# Fitting a nanobody to an Mrr-like domain protein

How can a binder cover greasy side chains while satisfying the charges and backbone groups around them? That is the problem at this largely helical site on a bacterial target, the restriction system protein Mrr-like N-terminal domain-containing protein. All structures and binding effects here come from a model's assessment of predicted interfaces, not from measurement.

Target: MTDSPDWTWQDGWILMSLFLAHGESGAALHEIIAMADATNHAIPTPKELNSAFTKFTQRDLVEVIDERYVLAAEHLPGIKKAHDGRGGLFKSSDKGCKWLSKANLTLSNDRVIELSDTEVTAAYWQYRKESEQRKPR

Starting nanobody: QVQLQESGGGLVQAGGSLRLSCAASGYITERAPMGWYRQAPGKEREFVAAITYVGFASYADSVKGRFTISRDNAKNTVYLQMNSLKPEDTAVYYCAAKRPGYTDDLYWGQGTQVTVSS

A model of the two together, with the target as the first chain:
Amino acid sequence: MTDSPDWTWQDGWILMSLFLAHGESGAALHEIIAMADATNHAIPTPKELNSAFTKFTQRDLVEVIDERYVLAAEHLPGIKKAHDGRGGLFKSSDKGCKWLSKANLTLSNDRVIELSDTEVTAAYWQYRKESEQRKPR
Amino acid sequence: QVQLQESGGGLVQAGGSLRLSCAASGYITERAPMGWYRQAPGKEREFVAAITYVGFASYADSVKGRFTISRDNAKNTVYLQMNSLKPEDTAVYYCAAKRPGYTDDLYWGQGTQVTVSS
């Protein structure tokens, strides 16, 4: 029996935001927040981020390295395939939640991600600062 | 209340090009993902392309390499450049914009007809 948490739409939203922001070295928190806002016109709360990242990290889906969130390379092809499915970008969060529910990720540690309100607010303002410097096309 | 107004549809020969536009007004959709679905007669509406306000785009496999989505955030307008058109691209093309909230629901435009003749 796998230990499956209750995956939420917000977990799918945060997963796919991370995936879409993910470069060769993962994504910084402000980059994930930028993509979450871009895909859902909303900012994830600290509670939502901490819940999702804790579940991801405890199941070796995500590792935090030098303040960057790195998706496990073994899962990238499956996440990409889920994202590229029906509905494209518009159904990204639902597809992320469905992928999580079917992935049978195994609980392997008890690490907790505890971003503070201050850390999330700072990342939000970093995202906004970079967005203002990068002129819309 | 969101209003999405498509334009640029028409009749074109296979191999030709068209450029669709969709202007959004009303409720603030300037930061919402926007894009296109299409519906051929007797078929379900299917995803074509979408773009975020930061420029990240996704495409259906059937249009990759031939269609390019772009947006002008200042005008709250998205564009679909359709090249190398095929008869199977014939459909009503609907502009769509993501509704805010914990949902994948969309606002829809009225649609514009694209007809590609052999």

Numbering is sequential along each chain, not by an antibody scheme. Each trial makes two replacements in the reference, the best nanobody so far.

## A50S and T103W

What happens when Ala50, against target Leu89 and Phe90, becomes serine, and Thr103, grazing target Trp9 and Asn40, becomes tryptophan?

Predicted binding is greatly reduced. The model cannot place the binder reliably, so no contacts explain the loss.

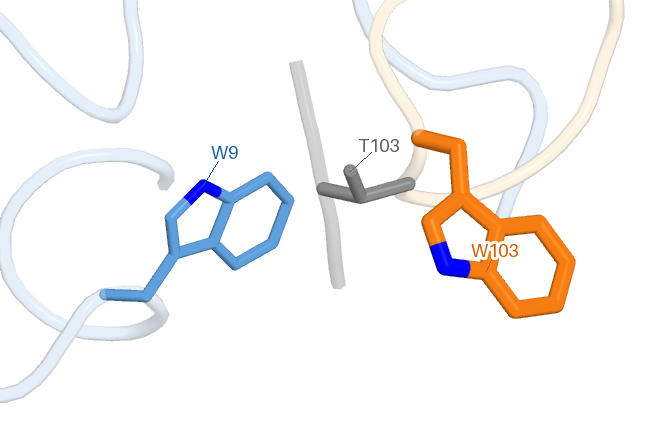
T103W beside target Trp9, with the old side chain gray, the new one orange and the target blue. Here and below, any dashes link polar atoms that lie close in one sampled model; only those that persist from model to model count as bonds in the text.

## F56L and T103S

What if Phe56 in CDR2, touching target Leu20 and Met35, becomes leucine, while the peripheral Thr103 becomes serine?

Predicted binding is improved, and this becomes the reference. Leu56 keeps target Leu20 and trades Met35 for Leu89, while Ser103 stays peripheral. Leucine may fit this hydrophobic patch better, though neither replacement is tested alone.

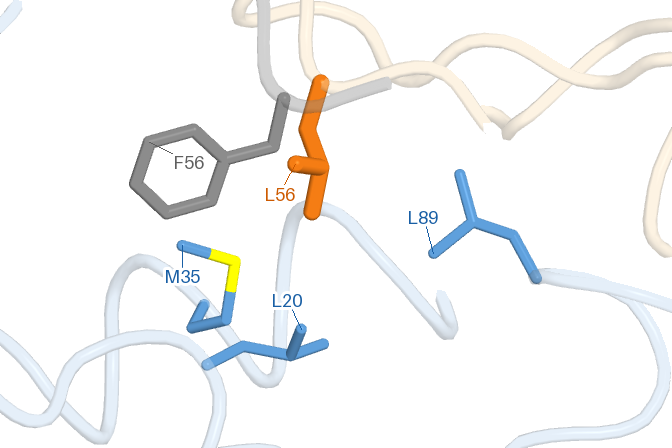
F56L with target Leu20, Met35 and Leu89.

## A96I and D104E

Binder Ala96 touches target Phe90, and binder Asp104 hydrogen-bonds to target Trp9 and the Asp94 backbone. How do isoleucine and glutamate compare?

The modelled interface deteriorates sharply. Both residues keep those contacts, leaving the loss unexplained, although isoleucine might crowd target Phe90.

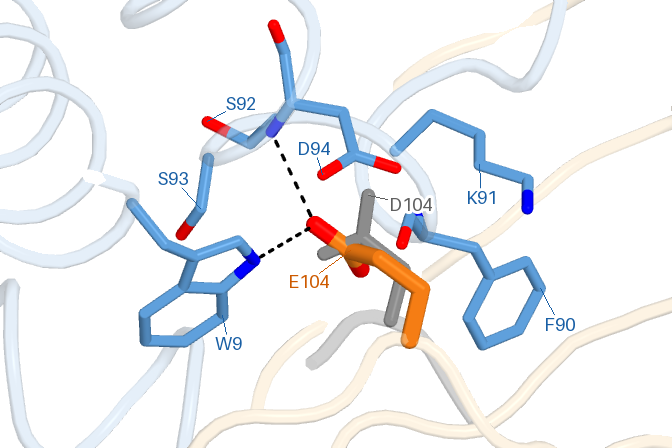
D104E with target Trp9 and Phe90 through Asp94.

## P33H and I51V

What follows when Pro33, resting on target Thr39, becomes histidine, and Ile51, just reaching target Leu89, becomes valine?

The variant is a much poorer predicted binder. His33 adds a hydrogen bond to the target's Thr39 backbone and reaches its Leu89 and Phe90. Burying a polar ring there may cost more than it returns.

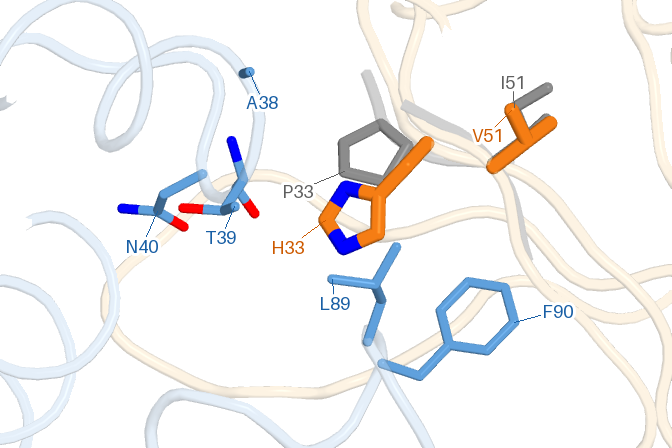
P33H and I51V with target Thr39, Leu89 and Phe90.

## T29N and D104E

What if Thr29, which has no steady partner, becomes asparagine, while Asp104, bonded to target Trp9, again becomes glutamate?

Predicted binding is reduced. Asn29 meets target His41, which binder Arg31 releases. Glu104 bonds to the target's Ser93 and Asp94 backbone but loses the Trp9 hydrogen bond, perhaps because it is too long.

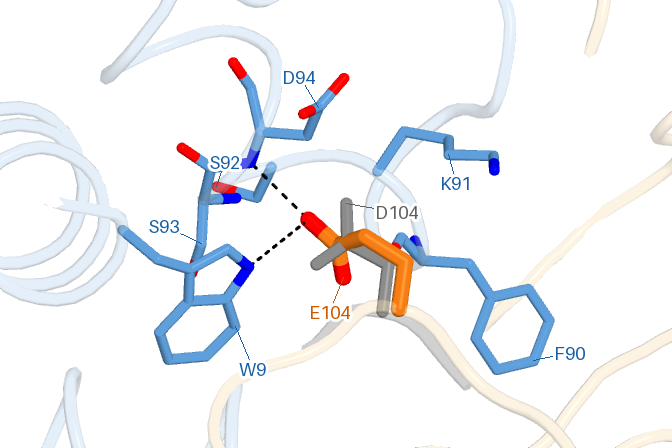
D104E with target Trp9, Ser93 and Asp94.

## M34K and P100R

Binder Met34 skims target Phe90, and binder Pro100 skims target Asn40 and His41. What do lysine and arginine do in their places?

The modelled interface improves, and both replacements join the reference. Arg100 lies against target His41 and hydrogen-bonds to its backbone, while binder Asp104 gains bonds to target Lys91 and Ser93. Lys34 remains marginal, so a better anchored CDR3 is a plausible cause.

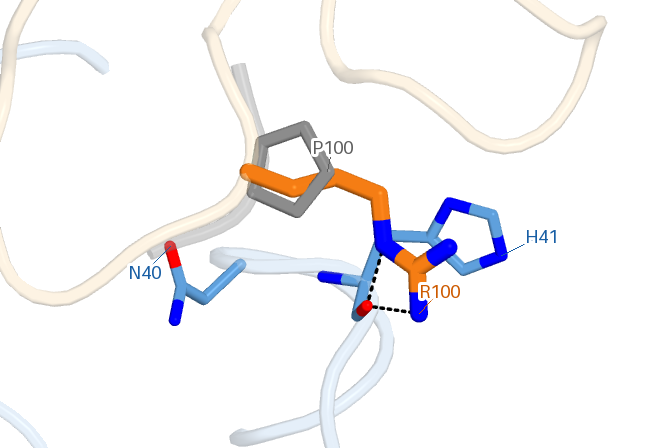
P100R with target Asn40 and His41.

## R31H and S58Y

What happens when Arg31, touching target His41 near the like-charged Arg128, becomes histidine, and Ser58, hydrogen-bonded to the target's Leu89 backbone, becomes tyrosine?

By the model, the variant is far less likely to bind. His31 keeps target His41. Tyr58 reaches target Leu20, His83 and Leu89 but lacks the backbone bond, and binder Phe47 and Ala96 lose target Phe90. The large ring may shift the binder.

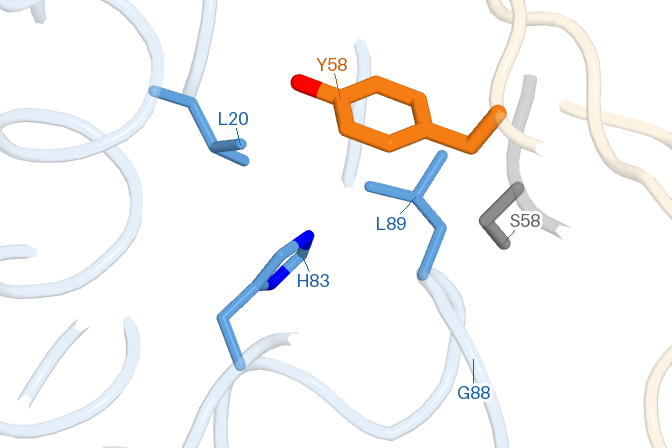
S58Y with target Leu20, His83, Gly88 and Leu89.

## R31G and G35I

Suppose Arg31, beside target His41, becomes glycine, while Gly35, scarcely meeting target Phe90, becomes isoleucine. What results?

Predicted binding is severely reduced, with no dependable placement of the binder. Contacts offer no explanation, though isoleucine could occupy space that target Phe90 needs.

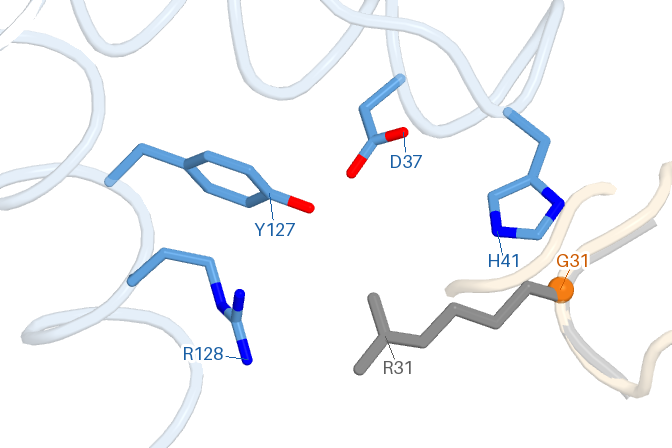
R31G laid onto the earlier design's pose, with target Asp37, His41, Tyr127 and Arg128.

## K34V and S103V

How does valine fare in place of both Lys34, grazing target Phe90, and Ser103, grazing target Trp9 and Asn40?

This is a far poorer predicted binder. Both valines remain marginal, but binder Asp104 loses its Phe90 contact and its Lys91 and Ser93 hydrogen bonds on the target. Branched side chains may alter loop shape.

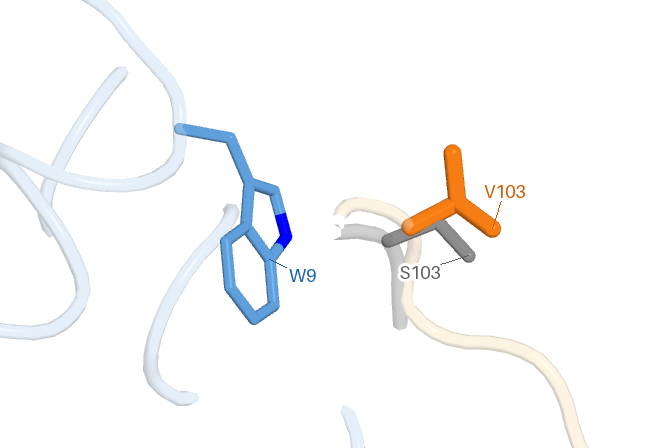
S103V with target Trp9.

## P33L and V54L

What does leucine do in place of both Pro33, on target Thr39, and Val54, just reaching target Ala38?

The variant is a better predicted binder and becomes the reference. Leu33 spans target Thr39, Leu89 and Phe90, while Leu54 covers target Ala34 and Ala38. Both probably bury more hydrophobic surface. His33 reaches the same three residues in its trial, which suggests that nonpolar character matters as well as reach.

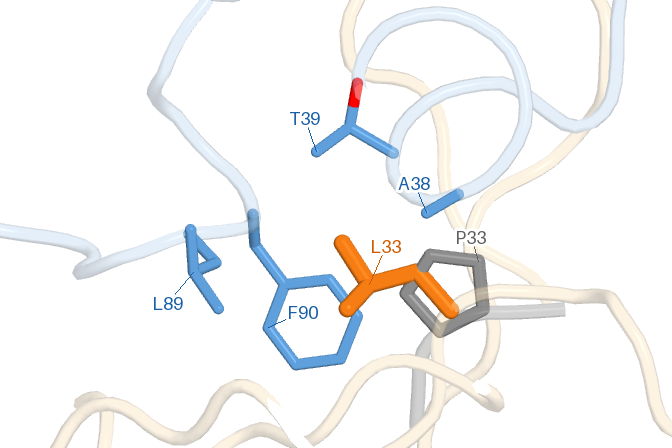
P33L with target Ala38, Thr39, Leu89 and Phe90.

## L56F and D104L

What if Leu56, against target Leu20 and Leu89, reverts to phenylalanine, and Asp104, bonded to target Trp9 and touching Lys91 and Asp94, becomes leucine?

The modelled interface deteriorates greatly. Phe56 contacts only target Met35, and Leu104 only target Trp9, without a hydrogen bond. These losses apparently outweigh any relief from repulsion by target Asp94.

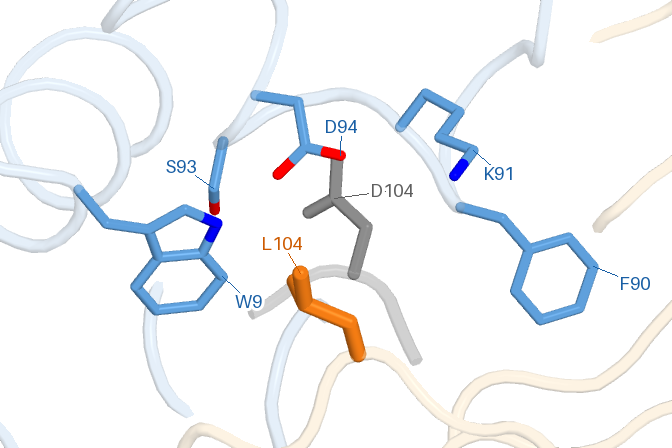
D104L with target Trp9, Lys91 and Asp94.

## L56Y and D104R

What if Leu56, on target Leu20 and Leu89, becomes tyrosine, and Asp104, near the like-charged target Asp94, becomes arginine?

The variant is less likely to bind, by the model. Tyr56 keeps both leucines and hydrogen-bonds to target His83. Arg104 forms a salt bridge with target Asp94 but abandons Trp9 and Lys91, and binder Arg100 loses its backbone bond. Pairing the charges may disturb CDR3.

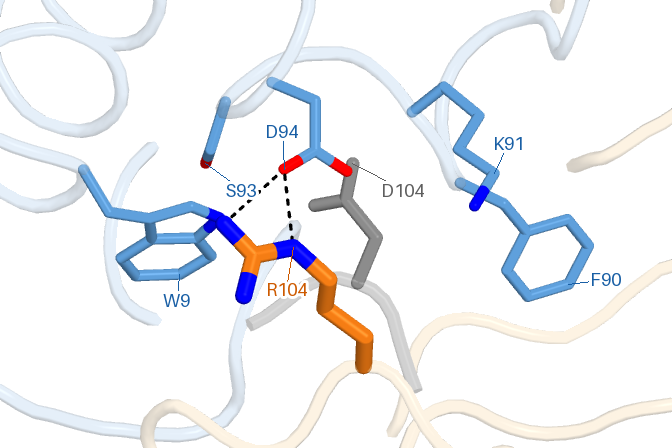
D104R with target Trp9, Lys91 and Asp94.

## T52V and D104G

What comes of valine for Thr52, against target Ala38, with glycine for Asp104, the partner of target Trp9?

Predicted binding is steeply reduced. Val52 keeps target Ala38, but Gly104 makes no lasting contact, and binder Tyr53 and Leu54 each lose one. Either replacement could be responsible.

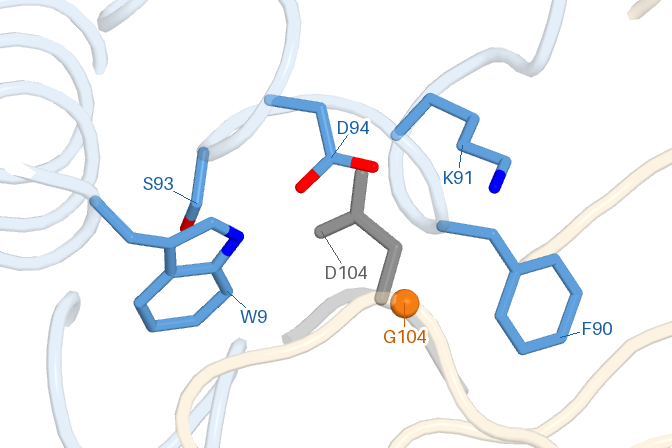
D104G with target Trp9, Lys91 and Asp94.

## L33P and K98N

Binder Leu33 covers target Thr39, Leu89 and Phe90, while binder Lys98 touches target Trp9 and Phe90 and hydrogen-bonds to Asn40. How do proline and asparagine compare?

They give a much poorer predicted binder. Pro33 retains only target Thr39. Asn98 keeps target Phe90 and bonds to the Thr39 backbone, but loses Trp9 and Asn40. Both side chains may be too short.

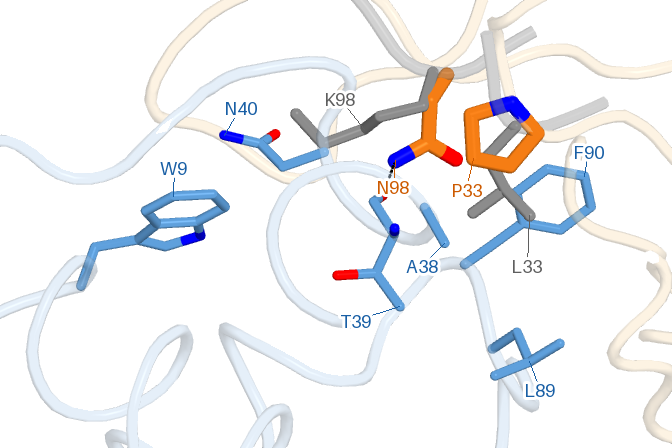
L33P and K98N with target Trp9, Thr39, Asn40, Leu89 and Phe90.

## Y53W and Y102G

What happens when Tyr53, hydrogen-bonded to target Tyr127 and Arg128, becomes tryptophan, and Tyr102, contacting target Trp9, Gln10 and Glu48, becomes glycine?

Predicted binding is essentially unchanged, and the reference stays. Trp53 lies against target Ala38, Tyr127 and Ser131, while Gly102 makes little contact. Either Tyr102 contributes little or the tryptophan compensates.

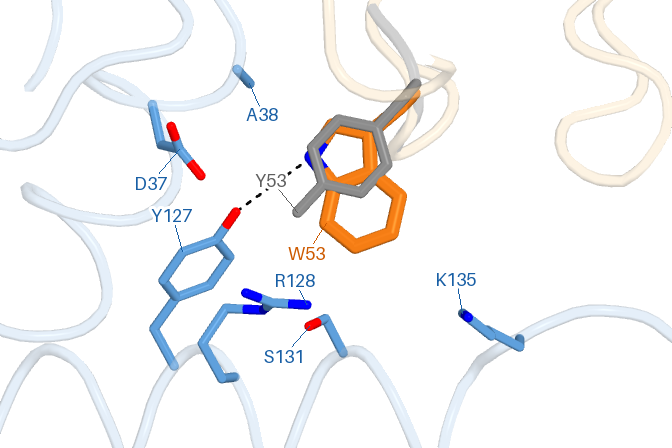
Y53W with target Ala38, Tyr127, Arg128 and Ser131.

## G35E and Y102G

What if Gly35, grazing target Phe90, becomes glutamate, while Tyr102, bonded to target Glu48, again becomes glycine?

The modelled interface deteriorates severely. Glu35 presses against target Gly88, Leu89 and Phe90, bonding to the backbone of the last two. Since Y102G is tolerated alongside Y53W, burying a charge beside hydrophobic residues is the likelier cause.

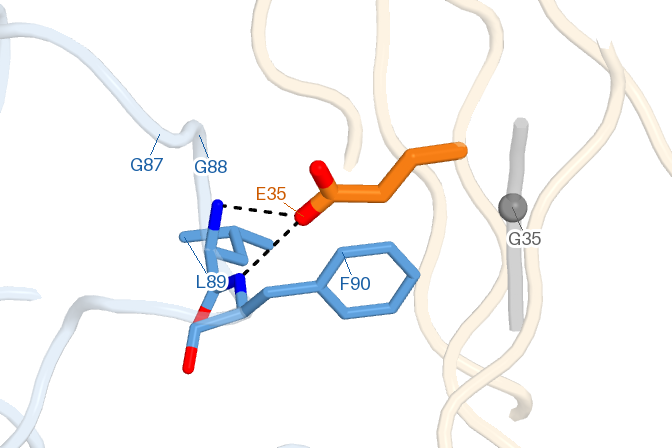
G35E with target Gly87 through Phe90.

## What does this target want from a binder?

The best design carries P33L, M34K, V54L, F56L, P100R and T103S. It is a far better predicted binder than the start, with a confidently modelled interface.

Final nanobody: QVQLQESGGGLVQAGGSLRLSCAASGYITERALKGWYRQAPGKEREFVAAITYLGLASYADSVKGRFTISRDNAKNTVYLQMNSLKPEDTAVYYCAAKRRGYSDDLYWGQGTQVTVSS

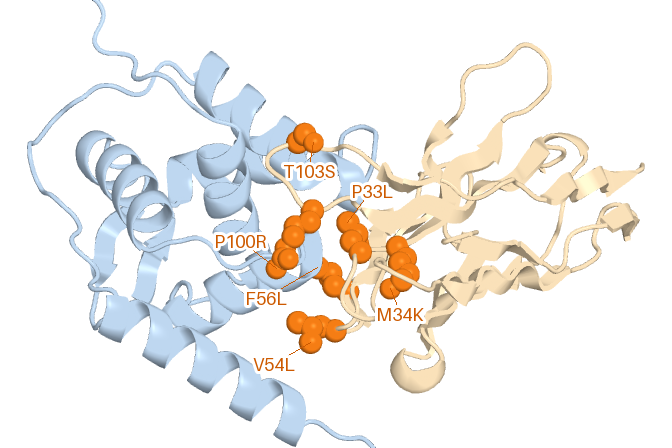
The final complex, with the target pale blue, the binder pale orange and side chains that differ from the start as orange spheres.

The predictions favor a nonpolar cradle for target Leu89 and Phe90, built from binder Leu33, Leu56 and Leu106 and the framework aromatics Tyr37 and Phe47. Nearby they favor the binder's small Gly35, Ala50, Ser58 and Ala96, with Leu54 covering target Ala34 and Ala38.

Around this core they favor well-placed polar groups on the binder: Arg31 for target Asp37, Lys98 for target Asn40, Arg100 for the target's His41 backbone and Asp104 for target Trp9. Binder positions 53 and 102 appear more flexible.

Because replacements come in pairs, individual preferences remain inferences. Still, the predictions argue against bulk or charge at binder position 35, a polar ring at 33 and replacing Asp104 merely to relieve a like-charge pairing. A new hydrogen bond or salt bridge does not by itself make a better predicted binder.